The target was a putative transcription regulator protein from Hyphomicrobiales. Its binding site was largely helical, with hydrophobic patches bordered by charged side chains and accessible backbone groups.

Target sequence: MSERTENKDASGTSMETGPQGQGGDLDDFLCFAVYEANLAFNHLYRSLLEELGLTYPQYLVMTLLWRRNERTVKDIGDALSLEYNTLTPMIKRLEAMELVSRIRDTQDQRVVNVCLTARGSALREKAAAIPQCVAEASGLTDKAFEDLKSALDTLRSNLKSTGDRS

Starting sequence of the 67-residue minibinder: QQSAAERFIEAAAADYQDLYDYLVRILNDDDDDDDDDIEDERAEALFYAENRRQFLQLFLDFLRRNQ

Modelled complex:
């Protein structure tokens, strides 16, 4: 038996909710805007990372290790919200490029530690300009950038609380 | 009741899950990994498949909460 909310009590239609575009799709529009912004960032990073020889996800892994070396694969997955099967090929490629080494923990064979090599550590200097290049390409003032980051953090936190099955 | 938008997003998330599973299988087959560019492209595609699936799942969870 379906709800007959389709007749949306005409009163609630409108006015108190603000703009006339109140088809109730602002959340869908915002979600799509976030999706398109994410695609634009991915495209920008790919362009900037080409001269480093890194893909975007490889860069994300390297960024984590540059901030704190010696992380387990689980730690990297948790930080990037990625599954182990997604990470393994990326880390395998980074190891083949001699930027990281994988070391399986002798006490727990499920634990793999990922550590920067000297070459991987040195690559940080070539990547150092990337955050500023991204900020400049965004066209945002420092304040607008911080406000947007804060709003997105709040949105992400609210959306993740839904996953608590409540 | 599940809306049409919810059904569409659920189907899209399932499609990206299928793509993800496919890419995991071919990346675990190391018969031909002498082309670094192809391996990089496949690993990157795997990342995007998971990323898009996760995004769609978050959106689906949001829609279910606001039903």

All structures and binding outcomes here were model predictions, and experiments might show otherwise.

The starting binder engaged the site mainly through its second helix. Binder Phe47 lay among target Tyr56, Pro57, Leu60, Leu82 and Met90, while binder Phe55, Leu58, Phe59 and Phe62 covered a surface formed by target Cys31, Val34, Tyr35 and Leu159. Acidic binder residues paired with target Arg46 and Arg93. This design was the initial running best, and all mutations were made in the binder.

The first candidate, Tyr20His + Asp40Glu + Phe47Ile, ranked worse than the start. Tyr20 had hydrogen-bonded to target Glu83 and Thr86, Asp40 had formed a salt bridge with target Arg93, and Phe47 had occupied its hydrophobic pocket. The variant could not be placed reliably, so its contacts were unknown. A smaller, branched isoleucine may have filled the pocket poorly, but its effect could not be separated from the others.

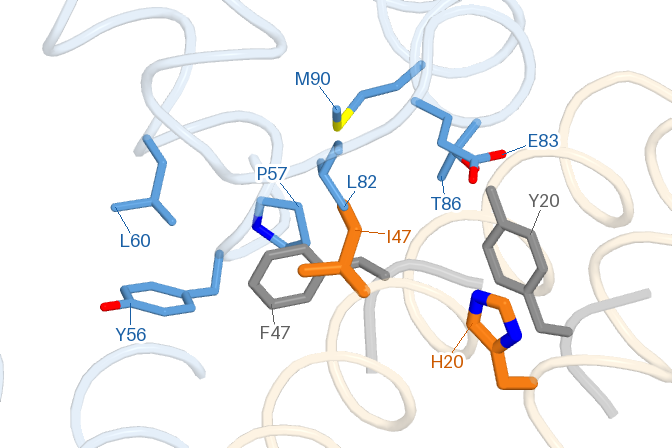
Phe47Ile and Tyr20His near target Tyr56, Pro57, Leu82, Glu83 and Thr86, with old side chains in gray, new ones in orange and target residues in blue. These views use one predicted model apiece and draw its polar contacts as dashes; the description keeps to bonds found in a majority of the models.

With Asp40Tyr + Leu58Val, computed binding went down. Tyrosine lacked the charge that had paired Asp40 with target Arg93, and valine offered less reach than the leucine that had rested against target Leu159. Either could have mattered, although no dependable bound structure emerged to show it.

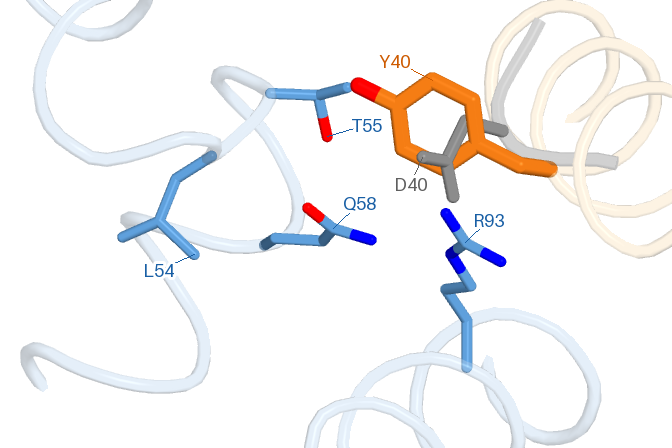
Asp40Tyr beside target Leu54, Thr55, Gln58 and Arg93.

Phe62Val left the ranking essentially unchanged and was not kept. The phenylalanine had lain against target Leu159, whereas valine only grazed that residue and target Cys31. A large ring near this end of the helix therefore appeared dispensable.

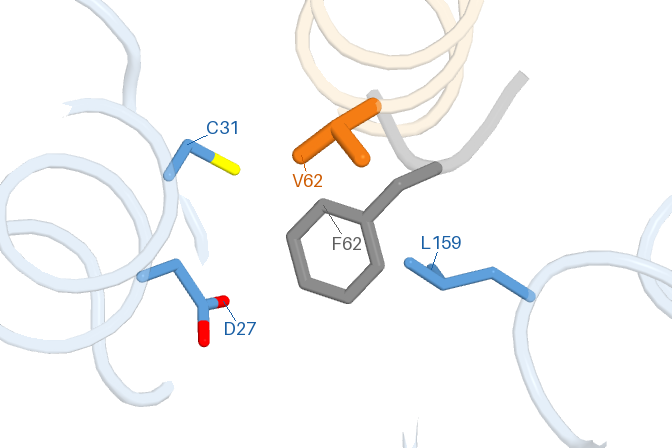
Phe62Val with target Asp27, Cys31 and Leu159.

Tyr20Thr + Leu46Thr + Gln54Ser was expected to reduce affinity. In the running best, Tyr20 bonded to target Glu83 and Thr86, Leu46 leaned on the same threonine, and Gln54 reached the backbone of target Ser81. The shorter replacements may have failed to span these gaps, but the variant's position on the target was too uncertain to tell.

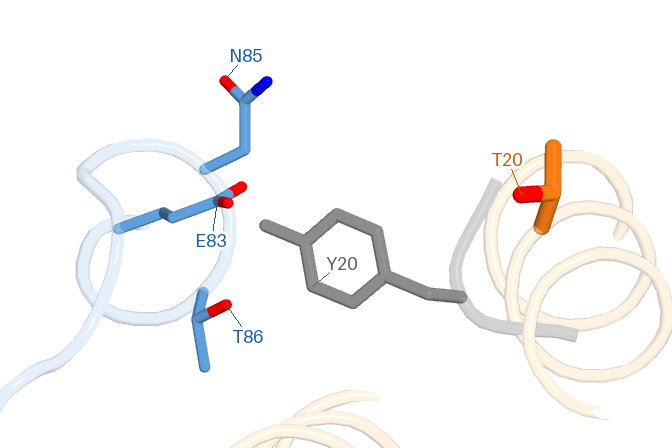
Tyr20Thr near target Glu83, Asn85 and Thr86, with the variant superimposed on the earlier design's pose.

Asn51Lys raised computed binding and became the running best. The asparagine had scarcely reached target Asn38. Lysine hydrogen-bonded to the backbone of target Leu80 and lay along target Leu82, and a further hydrogen bond appeared between binder Tyr16 and target Tyr35. Lysine probably suited this spot because its long hydrocarbon stem could cover a leucine while its amine reached a backbone carbonyl.

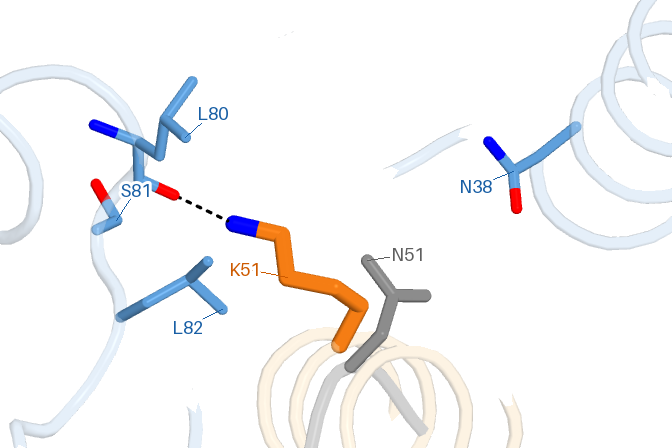
Asn51Lys among target Asn38, Leu80, Ser81 and Leu82.

Ala43Gln + Leu56Phe ranked better than the Lys51 design, and both mutations were carried forward. Gln43 kept alanine's contact with target Pro89, added a hydrogen bond to its backbone and extended to target Met90. Phe56 settled against target Cys31 and Tyr35, where leucine had only skimmed the cysteine. Other contacts shifted, including loss of the bond from binder Tyr20 to target Thr86. Both larger side chains plausibly filled unused space, and neither could be credited alone.

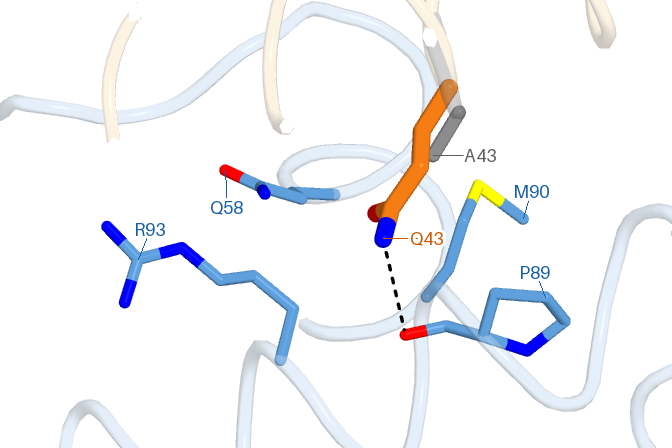
Ala43Gln with target Gln58, Pro89, Met90 and Arg93.

For Phe47Asn + Glu50Tyr + Arg65His, computed binding fell sharply. The mutations replaced the ring in the hydrophobic pocket, a glutamate bonded to target Thr86 and the Glu83 backbone, and an arginine bonded to the backbone of target Leu159 and Ser161. No reliable arrangement of the complex was found. Polar asparagine in a nonpolar pocket was a likely liability, consistent with the earlier Ile47 candidate, although neither candidate isolated that position.

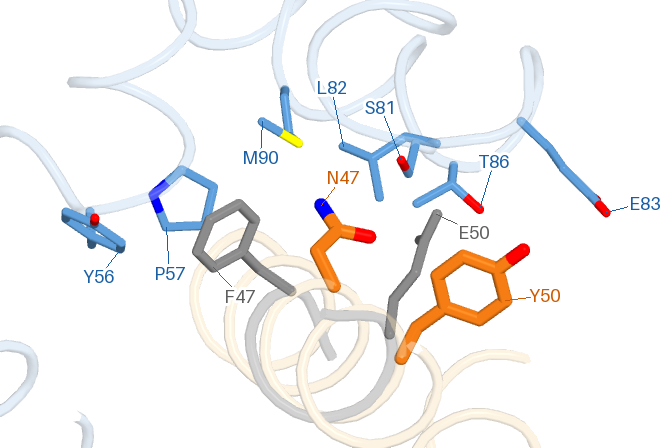
Phe47Asn and Glu50Tyr amid target Tyr56, Pro57, Leu82, Glu83 and Thr86.

The candidate Tyr20His + Phe59Val + Arg65His ranked worse. His20 bonded to target Thr86 in place of Glu83 and Asn85, and Val59 retained target Cys31 but lost Leu159. His65 exchanged arginine's bonds for a backbone bond to target Thr162 and packing against target Thr162 and Arg165. The new contacts apparently did not compensate for those that the longer side chains had made.

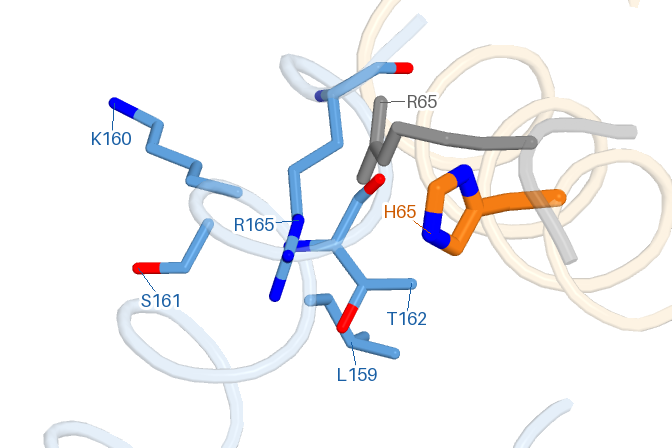
Arg65His near target Leu159, Ser161, Thr162 and Arg165.

Glu50Lys was expected to reduce affinity. Glutamate had sat close to the like charge of target Glu83, and lysine formed a salt bridge with that residue. However, the swap gave up hydrogen bonds to target Thr86 and the Glu83 backbone, along with packing against target Leu82, and binder Lys51 lost its bond to the target Ser81 backbone. That network seemed to be worth more than a complementary charge.

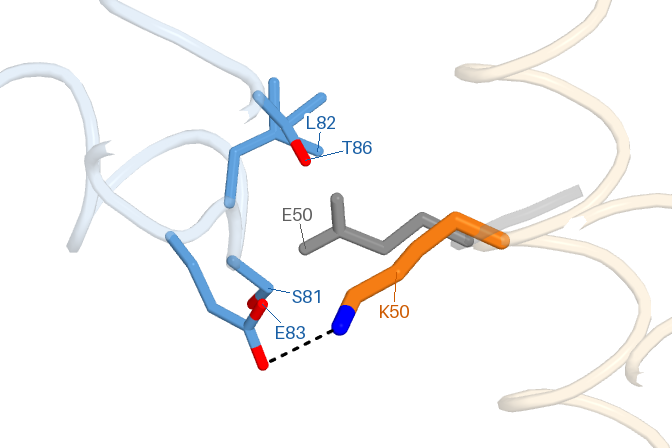
Glu50Lys beside target Ser81, Leu82, Glu83 and Thr86.

Computed binding held steady with Arg42Asn + Arg53Lys, and the running best stood. Position 42 made no lasting target contact as either residue. Lys53 only brushed target Glu83, with which arginine had formed a salt bridge, again suggesting that charge pairing there contributed little.

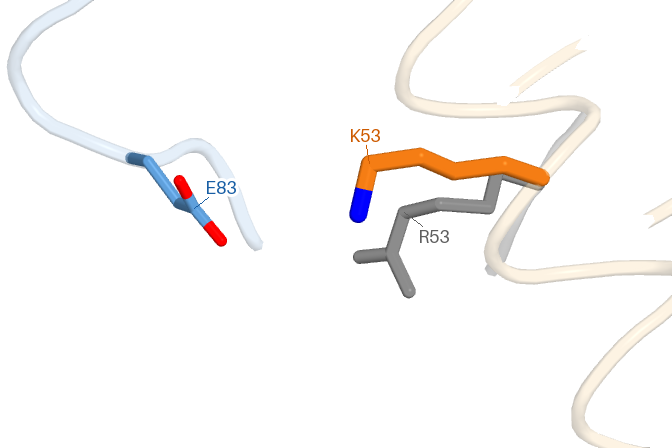
Arg53Lys and target Glu83.

Asp30Met + Asp36Gly + Glu39Val was expected to enhance affinity, and all three mutations entered the running best. Loop position 30 had no stable target contact before or after. Gly36 gave up aspartate's salt bridge to target Arg93, and Val39, replacing a glutamate with no persistent partner, only grazed that arginine. Elsewhere, binder Asp32 gained a salt bridge to target Lys92, and binder Gln43 lost contact with target Met90. Thinning this very acidic stretch may have let it settle differently, but the mutated residues' own contacts did not explain the gain.

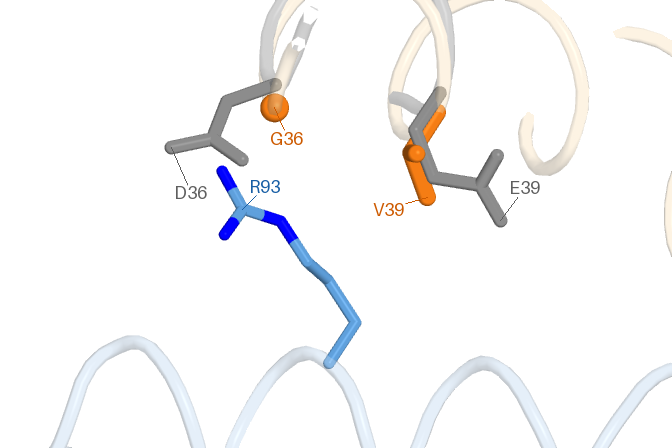
Asp36Gly and Glu39Val near target Arg93.

Leu63Ala ranked about level with the running best and was not adopted. Neither side chain engaged the target consistently, which probably explained why the truncation was tolerated.

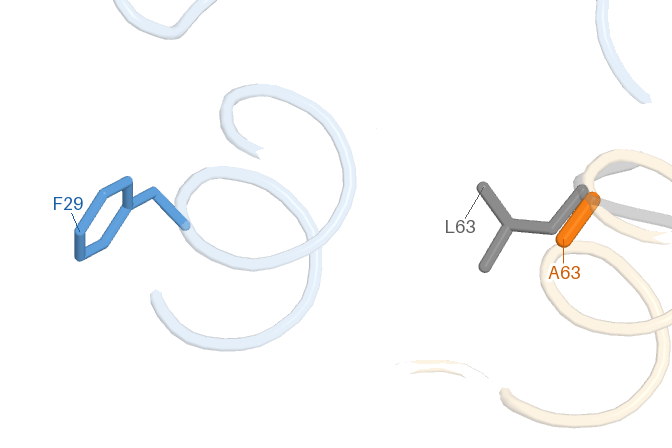
Leu63Ala with target Phe29.

Tyr48Leu + Phe59Leu lowered computed binding. Tyr48 had rested against target Asn42 and Tyr56, whereas leucine made only marginal contact with Asn42. Leu59 kept target Cys31 but, like valine before it, missed target Leu159. Binder Phe55 and Phe56 also lost some packing, so removing the two rings may have loosened the fit more widely.

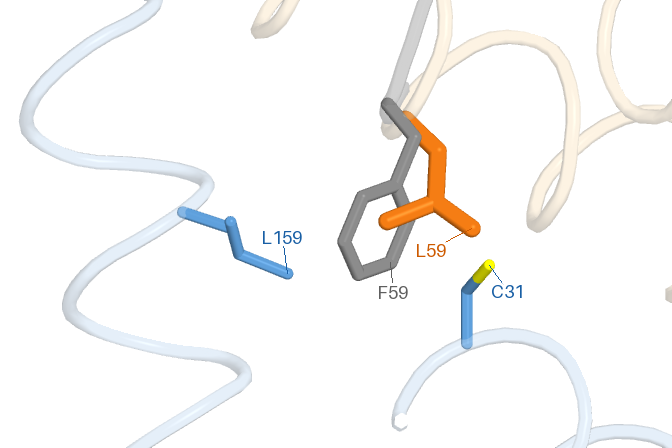
Phe59Leu beside target Cys31 and Leu159.

Ala5Gln + Phe62Gln made no appreciable difference to the ranking and was set aside. Gln5 lost alanine's contact with target Phe29, Gln62 still lay against target Leu159, and binder Tyr16 gained packing with target Tyr35. As with valine, the result suggested that position 62 did not need a ring.

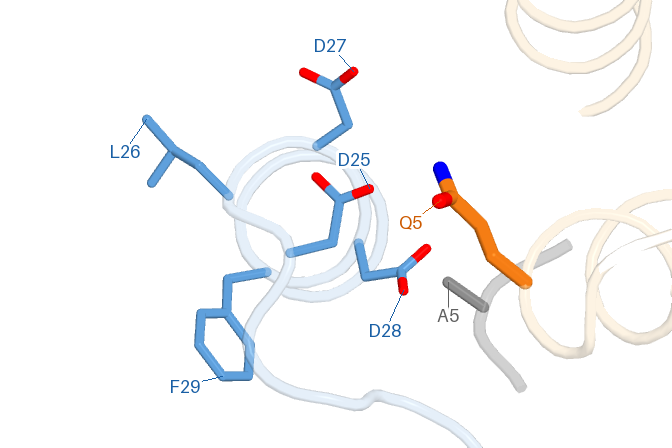
Ala5Gln alongside target Asp25 through Phe29.

With Glu44Leu + Leu46Met + Arg52Lys, the design ranked worse. Leu44 stayed against target Pro57 but lost glutamate's salt bridge to target Arg46 and its contact with target Thr55. Met46 and Lys52 preserved the contacts with target Thr86 and Tyr35, respectively. The missing salt bridge was thus a plausible cause, although it was not tested alone and binder Ile9 and Tyr48 also lost packing.

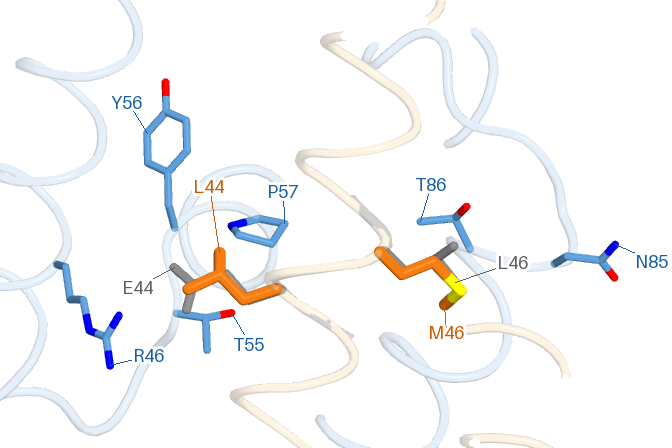
Glu44Leu and Leu46Met with target Arg46, Thr55, Pro57 and Thr86.

Phe59Tyr was expected to leave affinity about the same and was not retained. Tyrosine spanned target Cys31 and Leu159 just as phenylalanine had. Set beside the valine and leucine variants, this suggested that the reach of an aromatic ring was useful here and that an added hydroxyl was tolerated.

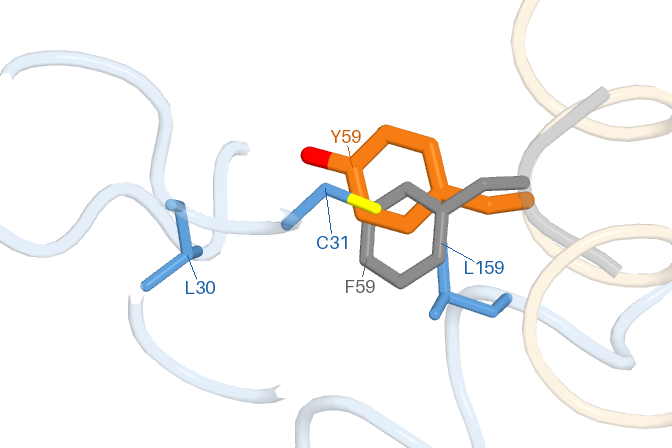
Phe59Tyr near target Leu30, Cys31 and Leu159.

Tyr48Arg + Phe56Leu ranked far worse than the running best. Arg48 replaced tyrosine's packing against target Asn42 and Tyr56 with a positive charge close to target Arg46. Restoring Leu56 removed the contact with target Tyr35 and left little with Cys31, while binder Ile9 and Phe59 lost packing as well. Charge repulsion and poorer hydrophobic coverage probably both contributed.

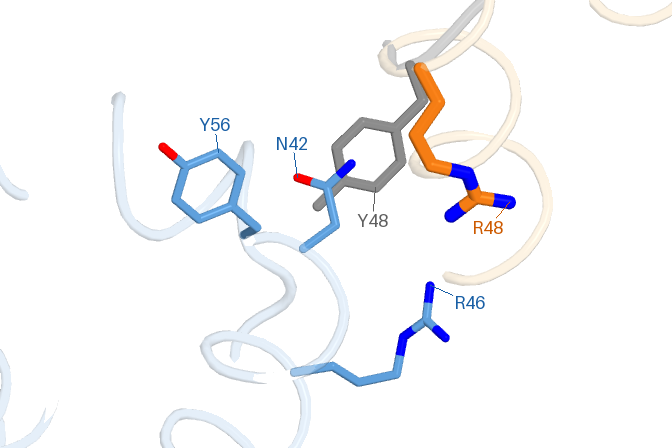
Tyr48Arg among target Asn42, Arg46 and Tyr56.

Gly36Arg left computed binding about where it was, and glycine remained. Arginine lay against target Arg93, which glycine had hardly reached, but brought a like charge with it. Packing and repulsion may have cancelled, or the position may simply have mattered little.

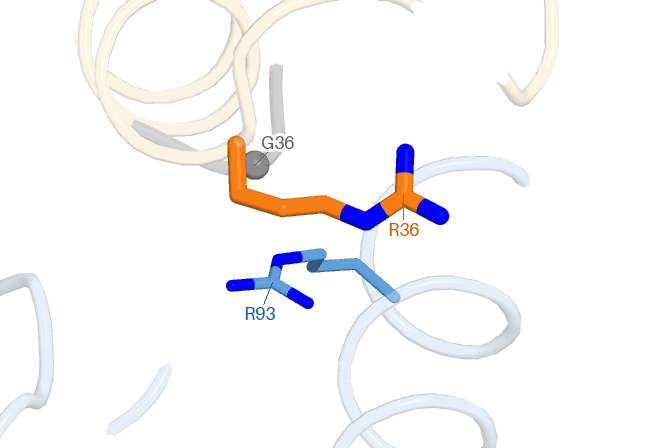
Gly36Arg beside target Arg93.

The best design overall carried Asp30Met + Asp36Gly + Glu39Val + Ala43Gln + Asn51Lys + Leu56Phe. It ranked far better than the start, and its interface was predicted with confidence.

Final sequence: QQSAAERFIEAAAADYQDLYDYLVRILNDMDDDDDGDIVDERQEALFYAEKRRQFFQLFLDFLRRNQ

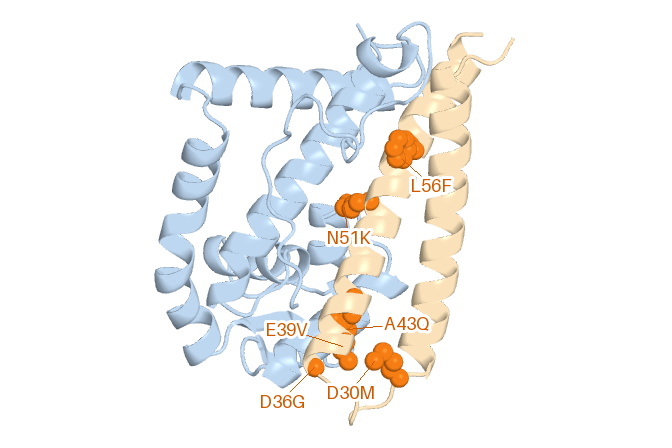
The whole final complex, with the target in pale blue, the binder in pale orange and side chains that differ from the start as orange spheres.

For this target, the predictions favored a binder helix with an aromatic face: Phe47 in the pocket around target Tyr56, Pro57 and Leu82, Tyr48 against target Asn42 and Tyr56, and Phe55, Phe56 and either Phe59 or Tyr59 across target Cys31, Tyr35 and Leu159. They also favored polar side chains able to reach the target backbone, namely Gln43, Glu50 and Lys51. Designs fared better when they kept Tyr20 near target Glu83 and had Asp40 and Glu44 facing target Arg93 and Arg46, respectively. Single mutations supported Glu50 and Lys51 most directly, while the other preferences rested mainly on combined mutations or modelled contacts.

Binder positions 42, 53, 62 and 63 tolerated the substitutions tried, and a less acidic stretch from 30 to 39 was preferred. The predictions argued against replacing the central aromatics with smaller or polar residues, placing a positive charge beside target Arg46, or trading the hydrogen bonds of binder Glu50 for a salt bridge to target Glu83.